The starting design is a 72-residue minibinder of two helices, the second of which lies along the target, a PemK/MazF family toxin of a type II toxin-antitoxin system from Erysipelotrichaceae. All structures and outcomes here are computed predictions, not assay results.

Target: MISRGDIYYADLGTRYLCEQGGVRPVVILQNNKGNAFGPTTIIAPITSQSKDKRLLPTHMSIHYRHLHQNSMILFEQIRTIDKSRLSDYICHMRKEDIKQMDLIIGVSLGLKGSKSYEL

Starting design: SSEEEKEEERKILKIIIKILEIIIKILEKLQEKAKKEAEGNEEGEEIADKVGIALNQAKNALNMAEYLLAQL

Predicted structure:
Amino acid sequence: MISRGDIYYADLGTRYLCEQGGVRPVVILQNNKGNAFGPTTIIAPITSQSKDKRLLPTHMSIHYRHLHQNSMILFEQIRTIDKSRLSDYICHMRKEDIKQMDLIIGVSLGLKGSKSYEL
Amino acid sequence: SSEEEKEEERKILKIIIKILEIIIKILEKLQEKAKKEAEGNEEGEEIADKVGIALNQAKNALNMAEYLLAQL
């Protein structure tokens, strides 16, 4: 019973170059009909925010009790994974953060009109 | 003209960015104070958490504003 906006631990496998790997938090991006009826889901990885690194427009800072205080979502690293890679449920994102996530996904995927929808 | 509209948008975005930078500095100080006052106090810990949320929202807004400026 995974839902869009859930944060889970996921095993992303061996790291390849700049791609995030290993067991780490991820946010579920796929719509819930897809989550209910398929073997795969769509995620973005969560990592620690570096003070010395410039943020990309596709990064989203988040604040959740069970995550590292300097966590961020990398929306330039959206990927499909098999659901079997998911393990422990962490939390569900706040409604306000899901709205921000939708904006940043639009930036990452080059979608037009995302500004007019929310703003 | 389209170029005049872009220049006006640049000016507005630069102002927004400066305001957000000030807001972030204020929220960072408030977060530090709230964390010190929160130890052992459930109400104080809730306030510190809300400040942390507001701080991350301001950081995300700044990041978006900088992205929009770079597009012009």

On the binder's second helix, Asp49 hydrogen-bonds to target His63, and Ile53 rests against His63 and Arg94. Binder Asn56, Asn60 and Asn63 follow the target from Ile62 back to Leu56, the latter two bonding to its backbone. Binder Met64 and Tyr67 meet target Val107, while Lys35 on the first helix reaches target Gln69. Each round swaps binder residues in the template, the best design so far.

Round 1 makes the swap Q31F on the first helix, where Gln31 has no lasting contact with the target. Consider the predicted effect: this swap tends to improve binding. Phe31 lies against target His63 and Gln69, and probably helps because its flat ring covers surface that the flexible glutamine leaves exposed. The variant becomes the template.

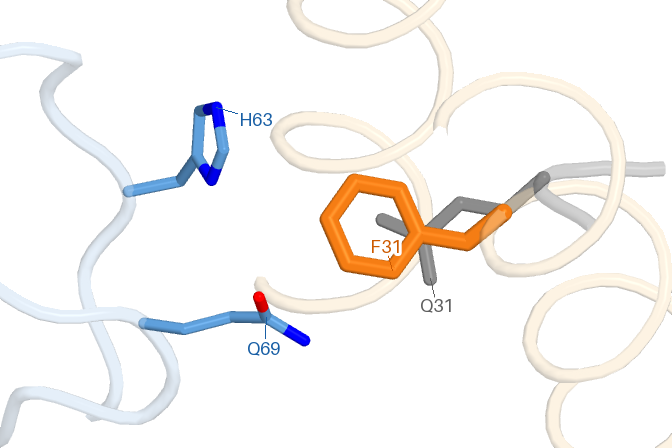
The Q31F swap beside target His63 and Gln69, with the old side chain gray, the new one orange and target residues blue. The close-ups each come from a single predicted structure, whose polar contacts are dashed; the text goes by what most predictions agree on, which may be fewer bonds.

Round 2 tests A48M/D49N/N56R/K59H. Ala48 grazes target His63, Asp49 bonds to His63 and pairs with Arg65, Asn56 contacts Ser61 and the Ile62 backbone, and Lys59 brushes Ser61 and Asn70. From what the model says, the set likely diminishes binding. The binder shifts: Met48 meets target Arg65, Asn49 bonds to Arg94, Arg56 pairs with Asp97 and His59 touches Ser61. These contacts apparently do not repay those lost, and the template stands.

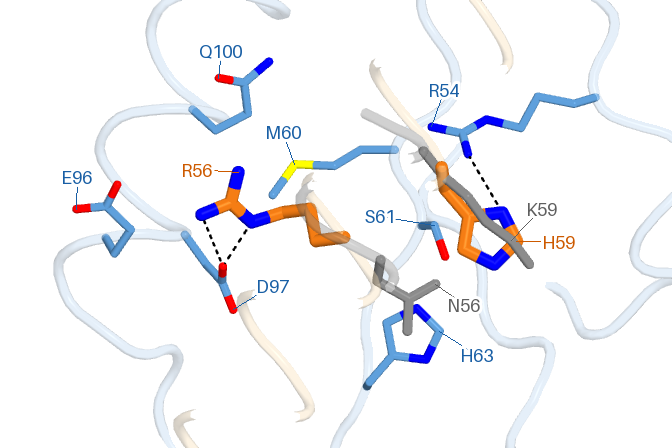
N56R and K59H with target Met60, Ser61, Asp97 and Gln100.

Round 3 introduces E45Q/I53W. Glu45 only skims target Arg65, whereas Ile53 sits against His63 and Arg94. With these swaps, predicted binding comes out far weaker than for the template. The variant cannot be placed reliably and is dropped. Tryptophan may be too bulky for the isoleucine's place, though its effect is not isolated.

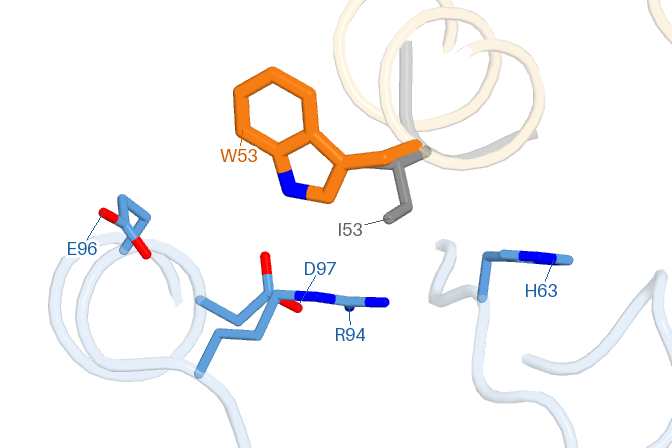
I53W with target His63 and Arg94.

Round 4 combines F31K/A48G/Y67F/Q71P. Phe31 covers target His63 and Gln69, Ala48 grazes His63, Tyr67 lies on Pro57, Val107 and Tyr117, and Gln71 is free. For this variant, the modelled interface binds far worse. No dependable arrangement emerges, and the set is discarded. Losing the ring at 31 could contribute, as could glycine and proline, which both tend to destabilize helices.

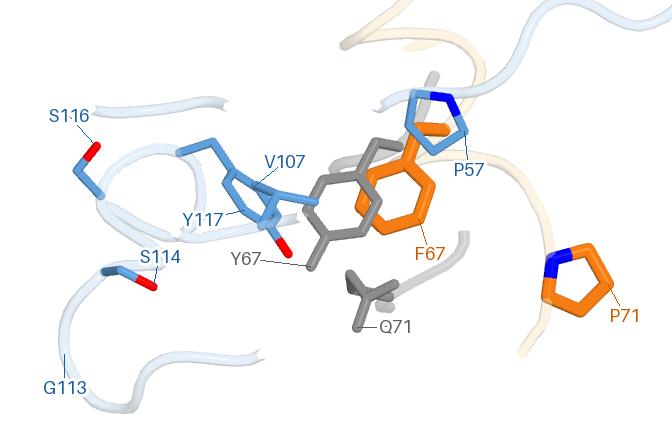
Y67F and Q71P near target Pro57, Val107 and Tyr117.

Round 5 makes the single swap N56A, replacing a side chain that touches target Ser61 and Ile62 and hydrogen-bonds to the Ile62 backbone. The binder bearing it is predicted to engage the target far less tightly than the template does. Its position becomes uncertain, suggesting that this template depends on the asparagine's contacts. The swap is not kept.

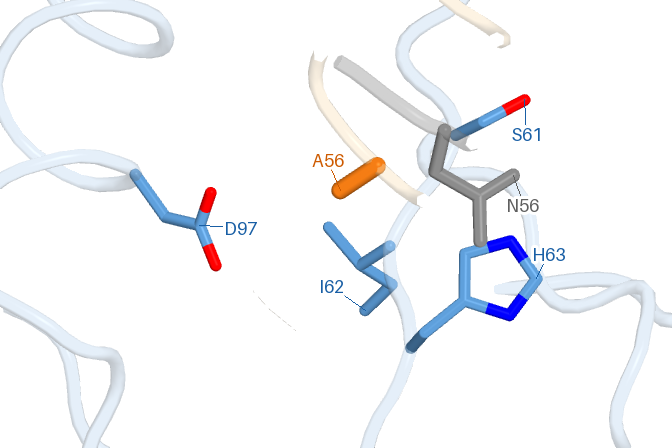
N56A with target Ser61 and Ile62.

Round 6 applies E32Q/K35E/E45K/N63Q. Glu32 brushes target Gln69, Lys35 bonds to it, Glu45 skims Arg65, and Asn63 bonds to the backbone of Leu56 and His59. Consider these swaps together, which in the prediction tend to worsen binding. Gln32 loses contact, Glu35 retains the Gln69 bond and Lys45 stays near Arg65. Gln63 bonds to the target backbone at Pro57 and His59, and binder Glu66 gains a salt bridge to target Arg54. The longer amide may fit less well, or Lys45 may repel Arg65. The template is unchanged.

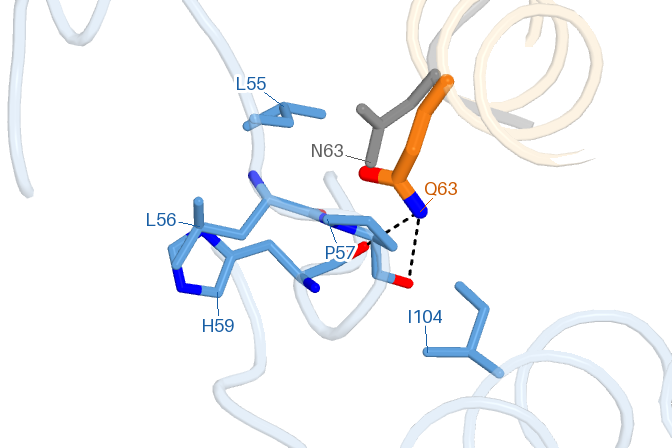
N63Q with target Leu55, Leu56, Pro57 and His59.

Round 7 tests F31W/K35R/E42Y/E45T. Phe31 contacts target His63 and Gln69, Lys35 bonds to Gln69, Glu42 forms a salt bridge with Arg65, and Glu45 lies at that arginine's edge. From what the model says, the combination likely diminishes binding greatly. It yields no trustworthy placement and is set aside. Removing both acids near Arg65 is one plausible cause, and crowding by the larger ring is another.

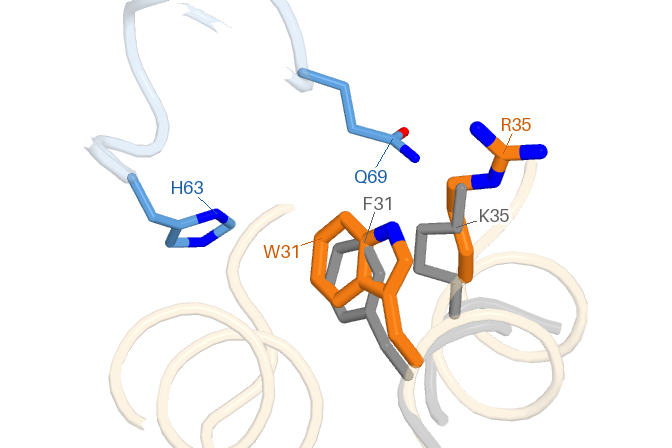
F31W and K35R, laid onto the earlier design's pose, with target His63 and Gln69.

Round 8 introduces E45Q/D49E/G52N/Q71S. Glu45 skims target Arg65, Asp49 holds both His63 and Arg65, Gly52 lies just against His63, and Gln71 makes no stable contact. With this set, computed binding comes out far weaker than for the template, which is retained. The binding mode is unresolved. Glu49 preserves the charge, so its extra length or a new side chain at 52 may crowd target His63.

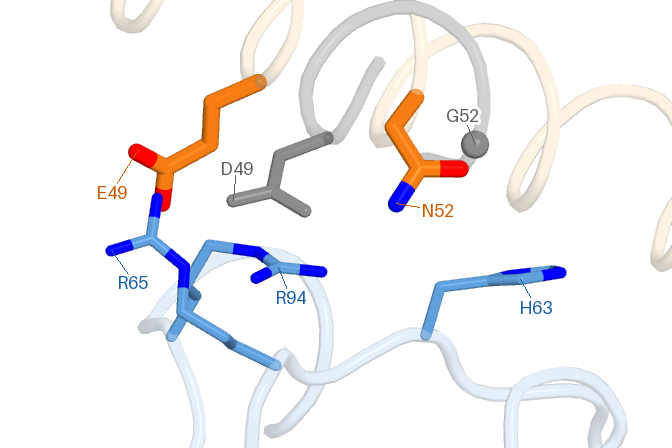
D49E and G52N with target His63, Arg65 and Arg94.

Round 9 pairs E42K/N63D. Glu42 is salt-bridged to target Arg65, and Asn63 touches Leu55 while bonding to the Leu56 and His59 backbone. For this variant, the interface is expected to bind far worse. No reliable complex forms in the model, and neither swap is kept. Both are chemically suspect: lysine faces a like charge, and aspartate lacks the amide that donates hydrogen bonds.

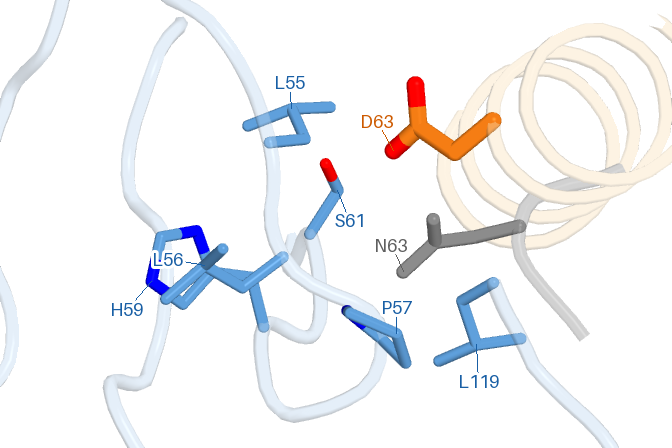
N63D with target Leu55, Leu56 and His59.

Round 10 makes F31L/E45Q/N63T/A70S. Phe31 rests on target His63 and Gln69, Glu45 skims Arg65, Asn63 bonds to the target backbone, and Ala70 is free. The binder bearing these swaps is predicted to engage the target less tightly than the template does. Gln45 and Ser70 change little, but Leu31 loses contact and Thr63 merely touches target Pro57. Losing the ring contact and the backbone bonds probably explains the decline, and the template stays.

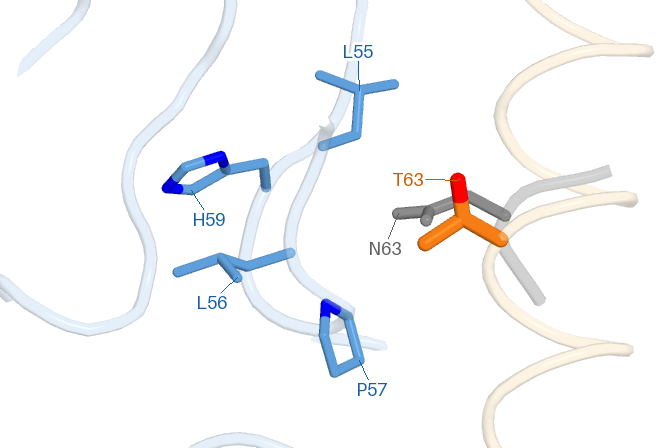
N63T with target Leu56, Pro57 and His59.

Round 11 tests N56A/Q57R. Asn56 contacts target Ser61 and Ile62, with a bond to the latter's backbone, and Gln57 has no regular partner. Consider this pair, which in the model tends to improve binding greatly. Ala56 still fits against Ser61 and Ile62, and Arg57 lies near the like charge of target Arg94, so these contacts do not explain the gain. Since N56A alone fared badly on the same template, Arg57 makes the difference alongside alanine, perhaps by reaching toward acidic target Glu96. Both swaps enter the template.

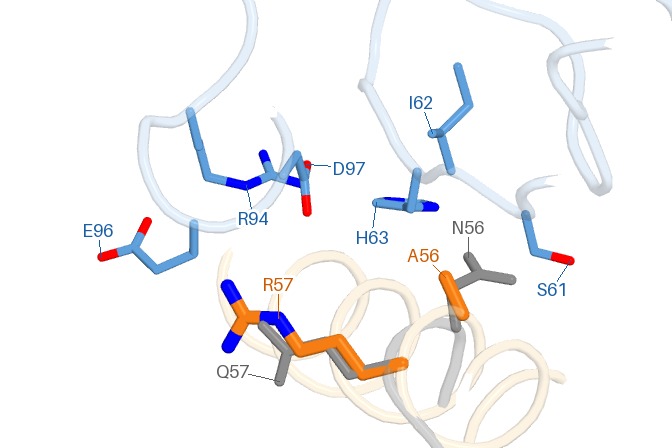
N56A and Q57R with target Ser61, Ile62, Arg94 and Glu96.

Round 12 applies E42R/A48G/I53Q/R57K. Glu42 pairs with target Arg65, Ala48 grazes His63, Ile53 lies on His63 and Arg94, and Arg57 is close to Arg94. From what the model says, these swaps likely diminish binding severely. The variant finds no settled position and is dropped. Charge reversal at 42 and lost nonpolar contact at 53 could each matter, so lysine at 57 cannot be judged separately.

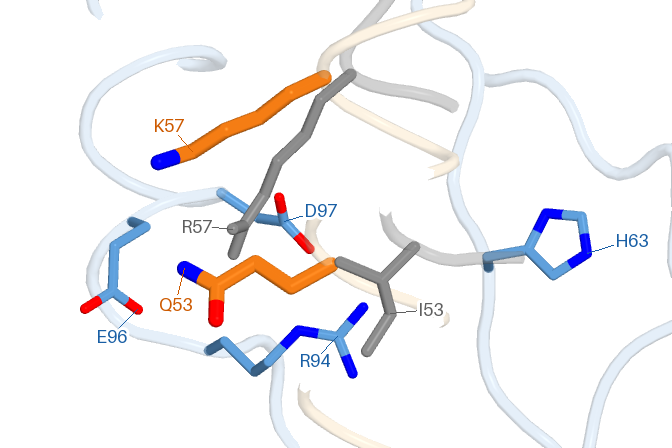
I53Q and R57K with target His63, Arg94 and Glu96.

Round 13 introduces E9M/E28Q, at first-helix positions with no sustained target contact. With these swaps, predicted binding comes out about equal to the template's. Neither new side chain engages the target, which probably explains the indifference, and neither is carried forward.

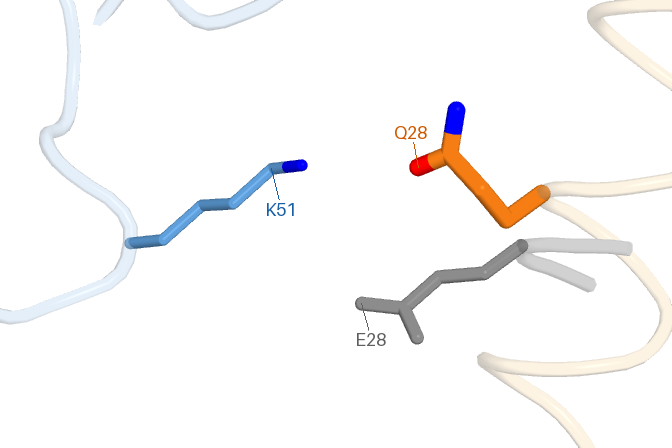
E28Q with target Lys51.

Round 14 combines D49N/I53L/M64R/Y67H. Asp49 holds target His63 and Arg65, Ile53 meets His63 and Arg94, Tyr67 covers Pro57 and Val107, and Met64 has no steady partner in this template. For this variant, the computed interface binds far worse. The binder relocates, with Asn49 at target Val23 and Arg24, Leu53 at Tyr9 and Asp88, and Arg64 and His67 unengaged. Altering several anchors at once probably costs it the original site, and the template stands.

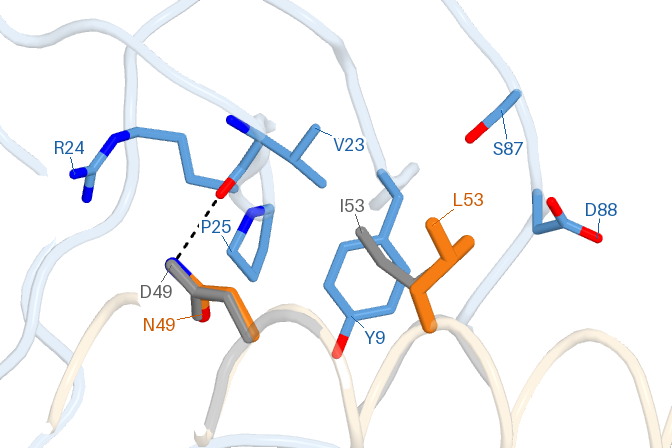
D49N and I53L, with the old binder laid onto the new pose, near target Tyr9, Val23, Arg24 and Asp88.

Round 15 tests E32D/K35V/K36A/A48V. Glu32 now hydrogen-bonds to target Gln69, neither lysine has a lasting contact, and Ala48 grazes His63. The binder bearing this set is predicted to engage the target more tightly than the template does. Asp32 and Ala36 make no stable contact, while Val35 and Val48 lightly touch Gln69 and His63, respectively. The contacts do not account for the gain, and no single swap can be credited. The variant becomes the template.

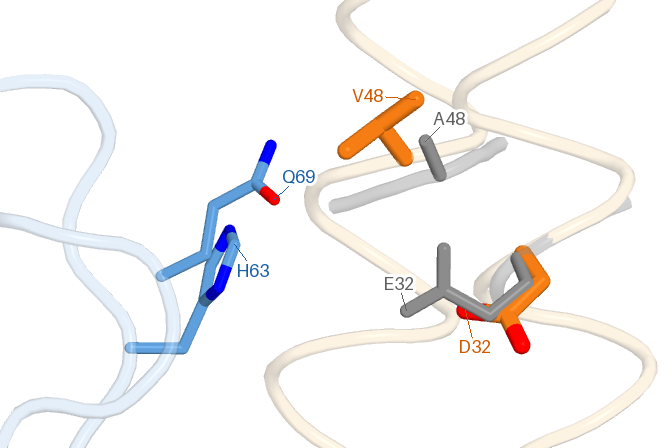
E32D and A48V with target His63 and Gln69.

Round 16 makes V35A/V48G/I53L/A56L. Val35 brushes target Gln69, Val48 brushes His63, Ile53 rests on His63 and Arg94, and Ala56 fits against Ser61 and Ile62. Consider this combination, which is predicted to worsen binding sharply. Its placement is doubtful, and it is discarded. The leucines may not fit the spaces left by isoleucine and alanine, and glycine may loosen the helix.

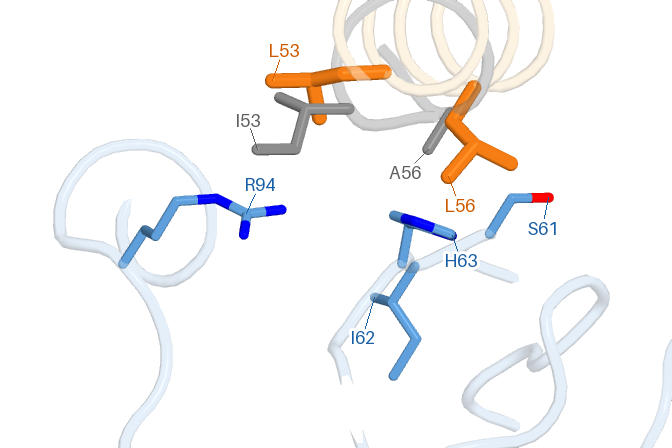
A56L and I53L with target Ser61, Ile62, His63 and Arg94.

Round 17 introduces S1P at the binder's amino terminus, where Ser1 does not engage the target. From what the model says, the swap likely has little or no effect on binding. Pro1 is also clear of the interface, and the template keeps its serine.

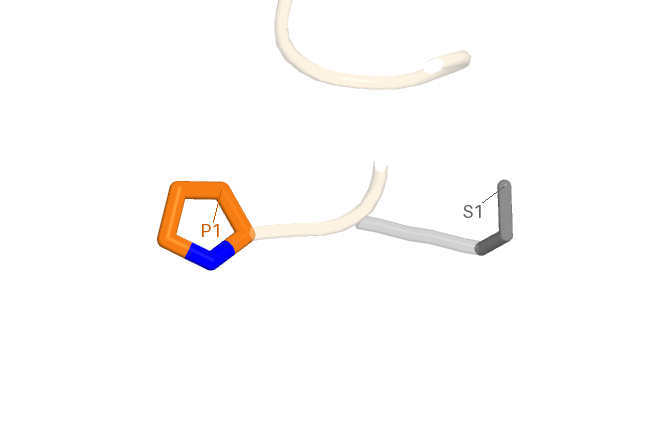
S1P, with the old binder laid onto the new pose and no target residue close enough to draw.

Round 18 tests N63D alone, replacing the amide that bonds to the backbone of target Leu56 and His59. With this swap, modelled binding comes out far weaker than for the template. Asp63 forms a salt bridge with target Arg54, but the backbone bonds disappear. They probably need a hydrogen-bond donor, and the new charge pair does not compensate. Asn63 is retained.

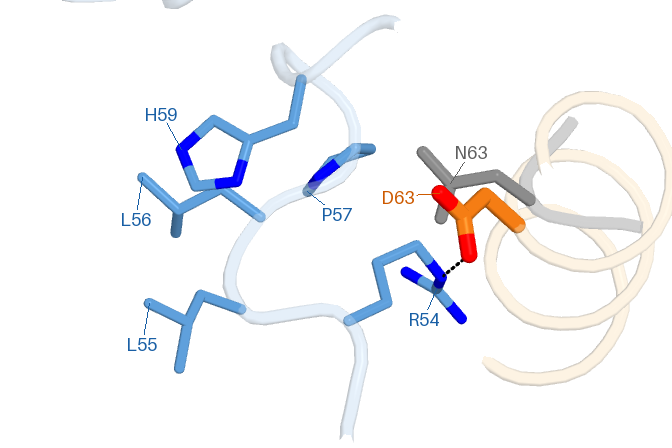
N63D with target Arg54, Leu56 and His59.

The best design is therefore the round 15 variant, which carries Q31F/E32D/K35V/K36A/A48V/N56A/Q57R. It is predicted to bind far better than the start, with a confidently modelled interface in which Arg57 forms a salt bridge to target Glu96.

Final design: SSEEEKEEERKILKIIIKILEIIIKILEKLFDKAVAEAEGNEEGEEIVDKVGIALARAKNALNMAEYLLAQL

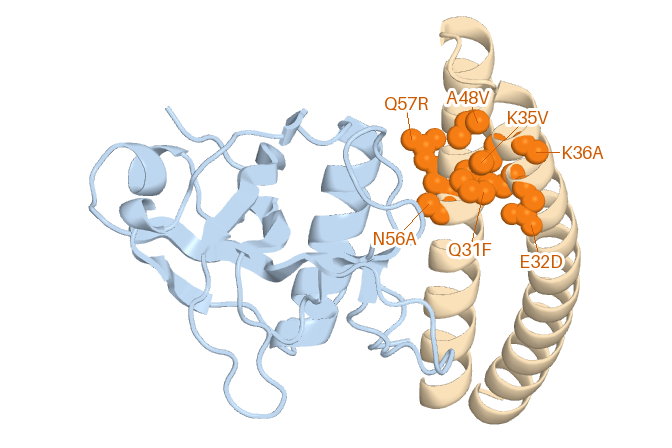
The whole final complex, with the target pale blue, the binder pale orange and side chains that differ from the start as orange spheres.

The predictions favor a binder that surrounds target His63 with an aromatic ring at 31, a short acid at 49 and isoleucine at 53. Binder Asp49 and Glu42 also complement target Arg65. Further along, the predictions favor a small alanine at 56 together with arginine at 57, and asparagines at 60 and 63 that bond to the target backbone. Binder Lys59 leans on target Ser61, Tyr67 covers Pro57 and Val107, and Leu68 meets Tyr117. Single swaps support Phe31 and Asn63 directly, whereas the other preferences rest mainly on contacts and combined swaps.

The predictions argue most clearly against aspartate at 63 and alanine at 56 without the neighboring arginine. Positive charge at 42, glycine at 48, long side chains at 56 and replacements for Asp49 or Ile53 appear only in variants predicted to bind worse, though always alongside other changes. Swaps at binder positions 1, 9 and 28, which lack target contacts, make little predicted difference.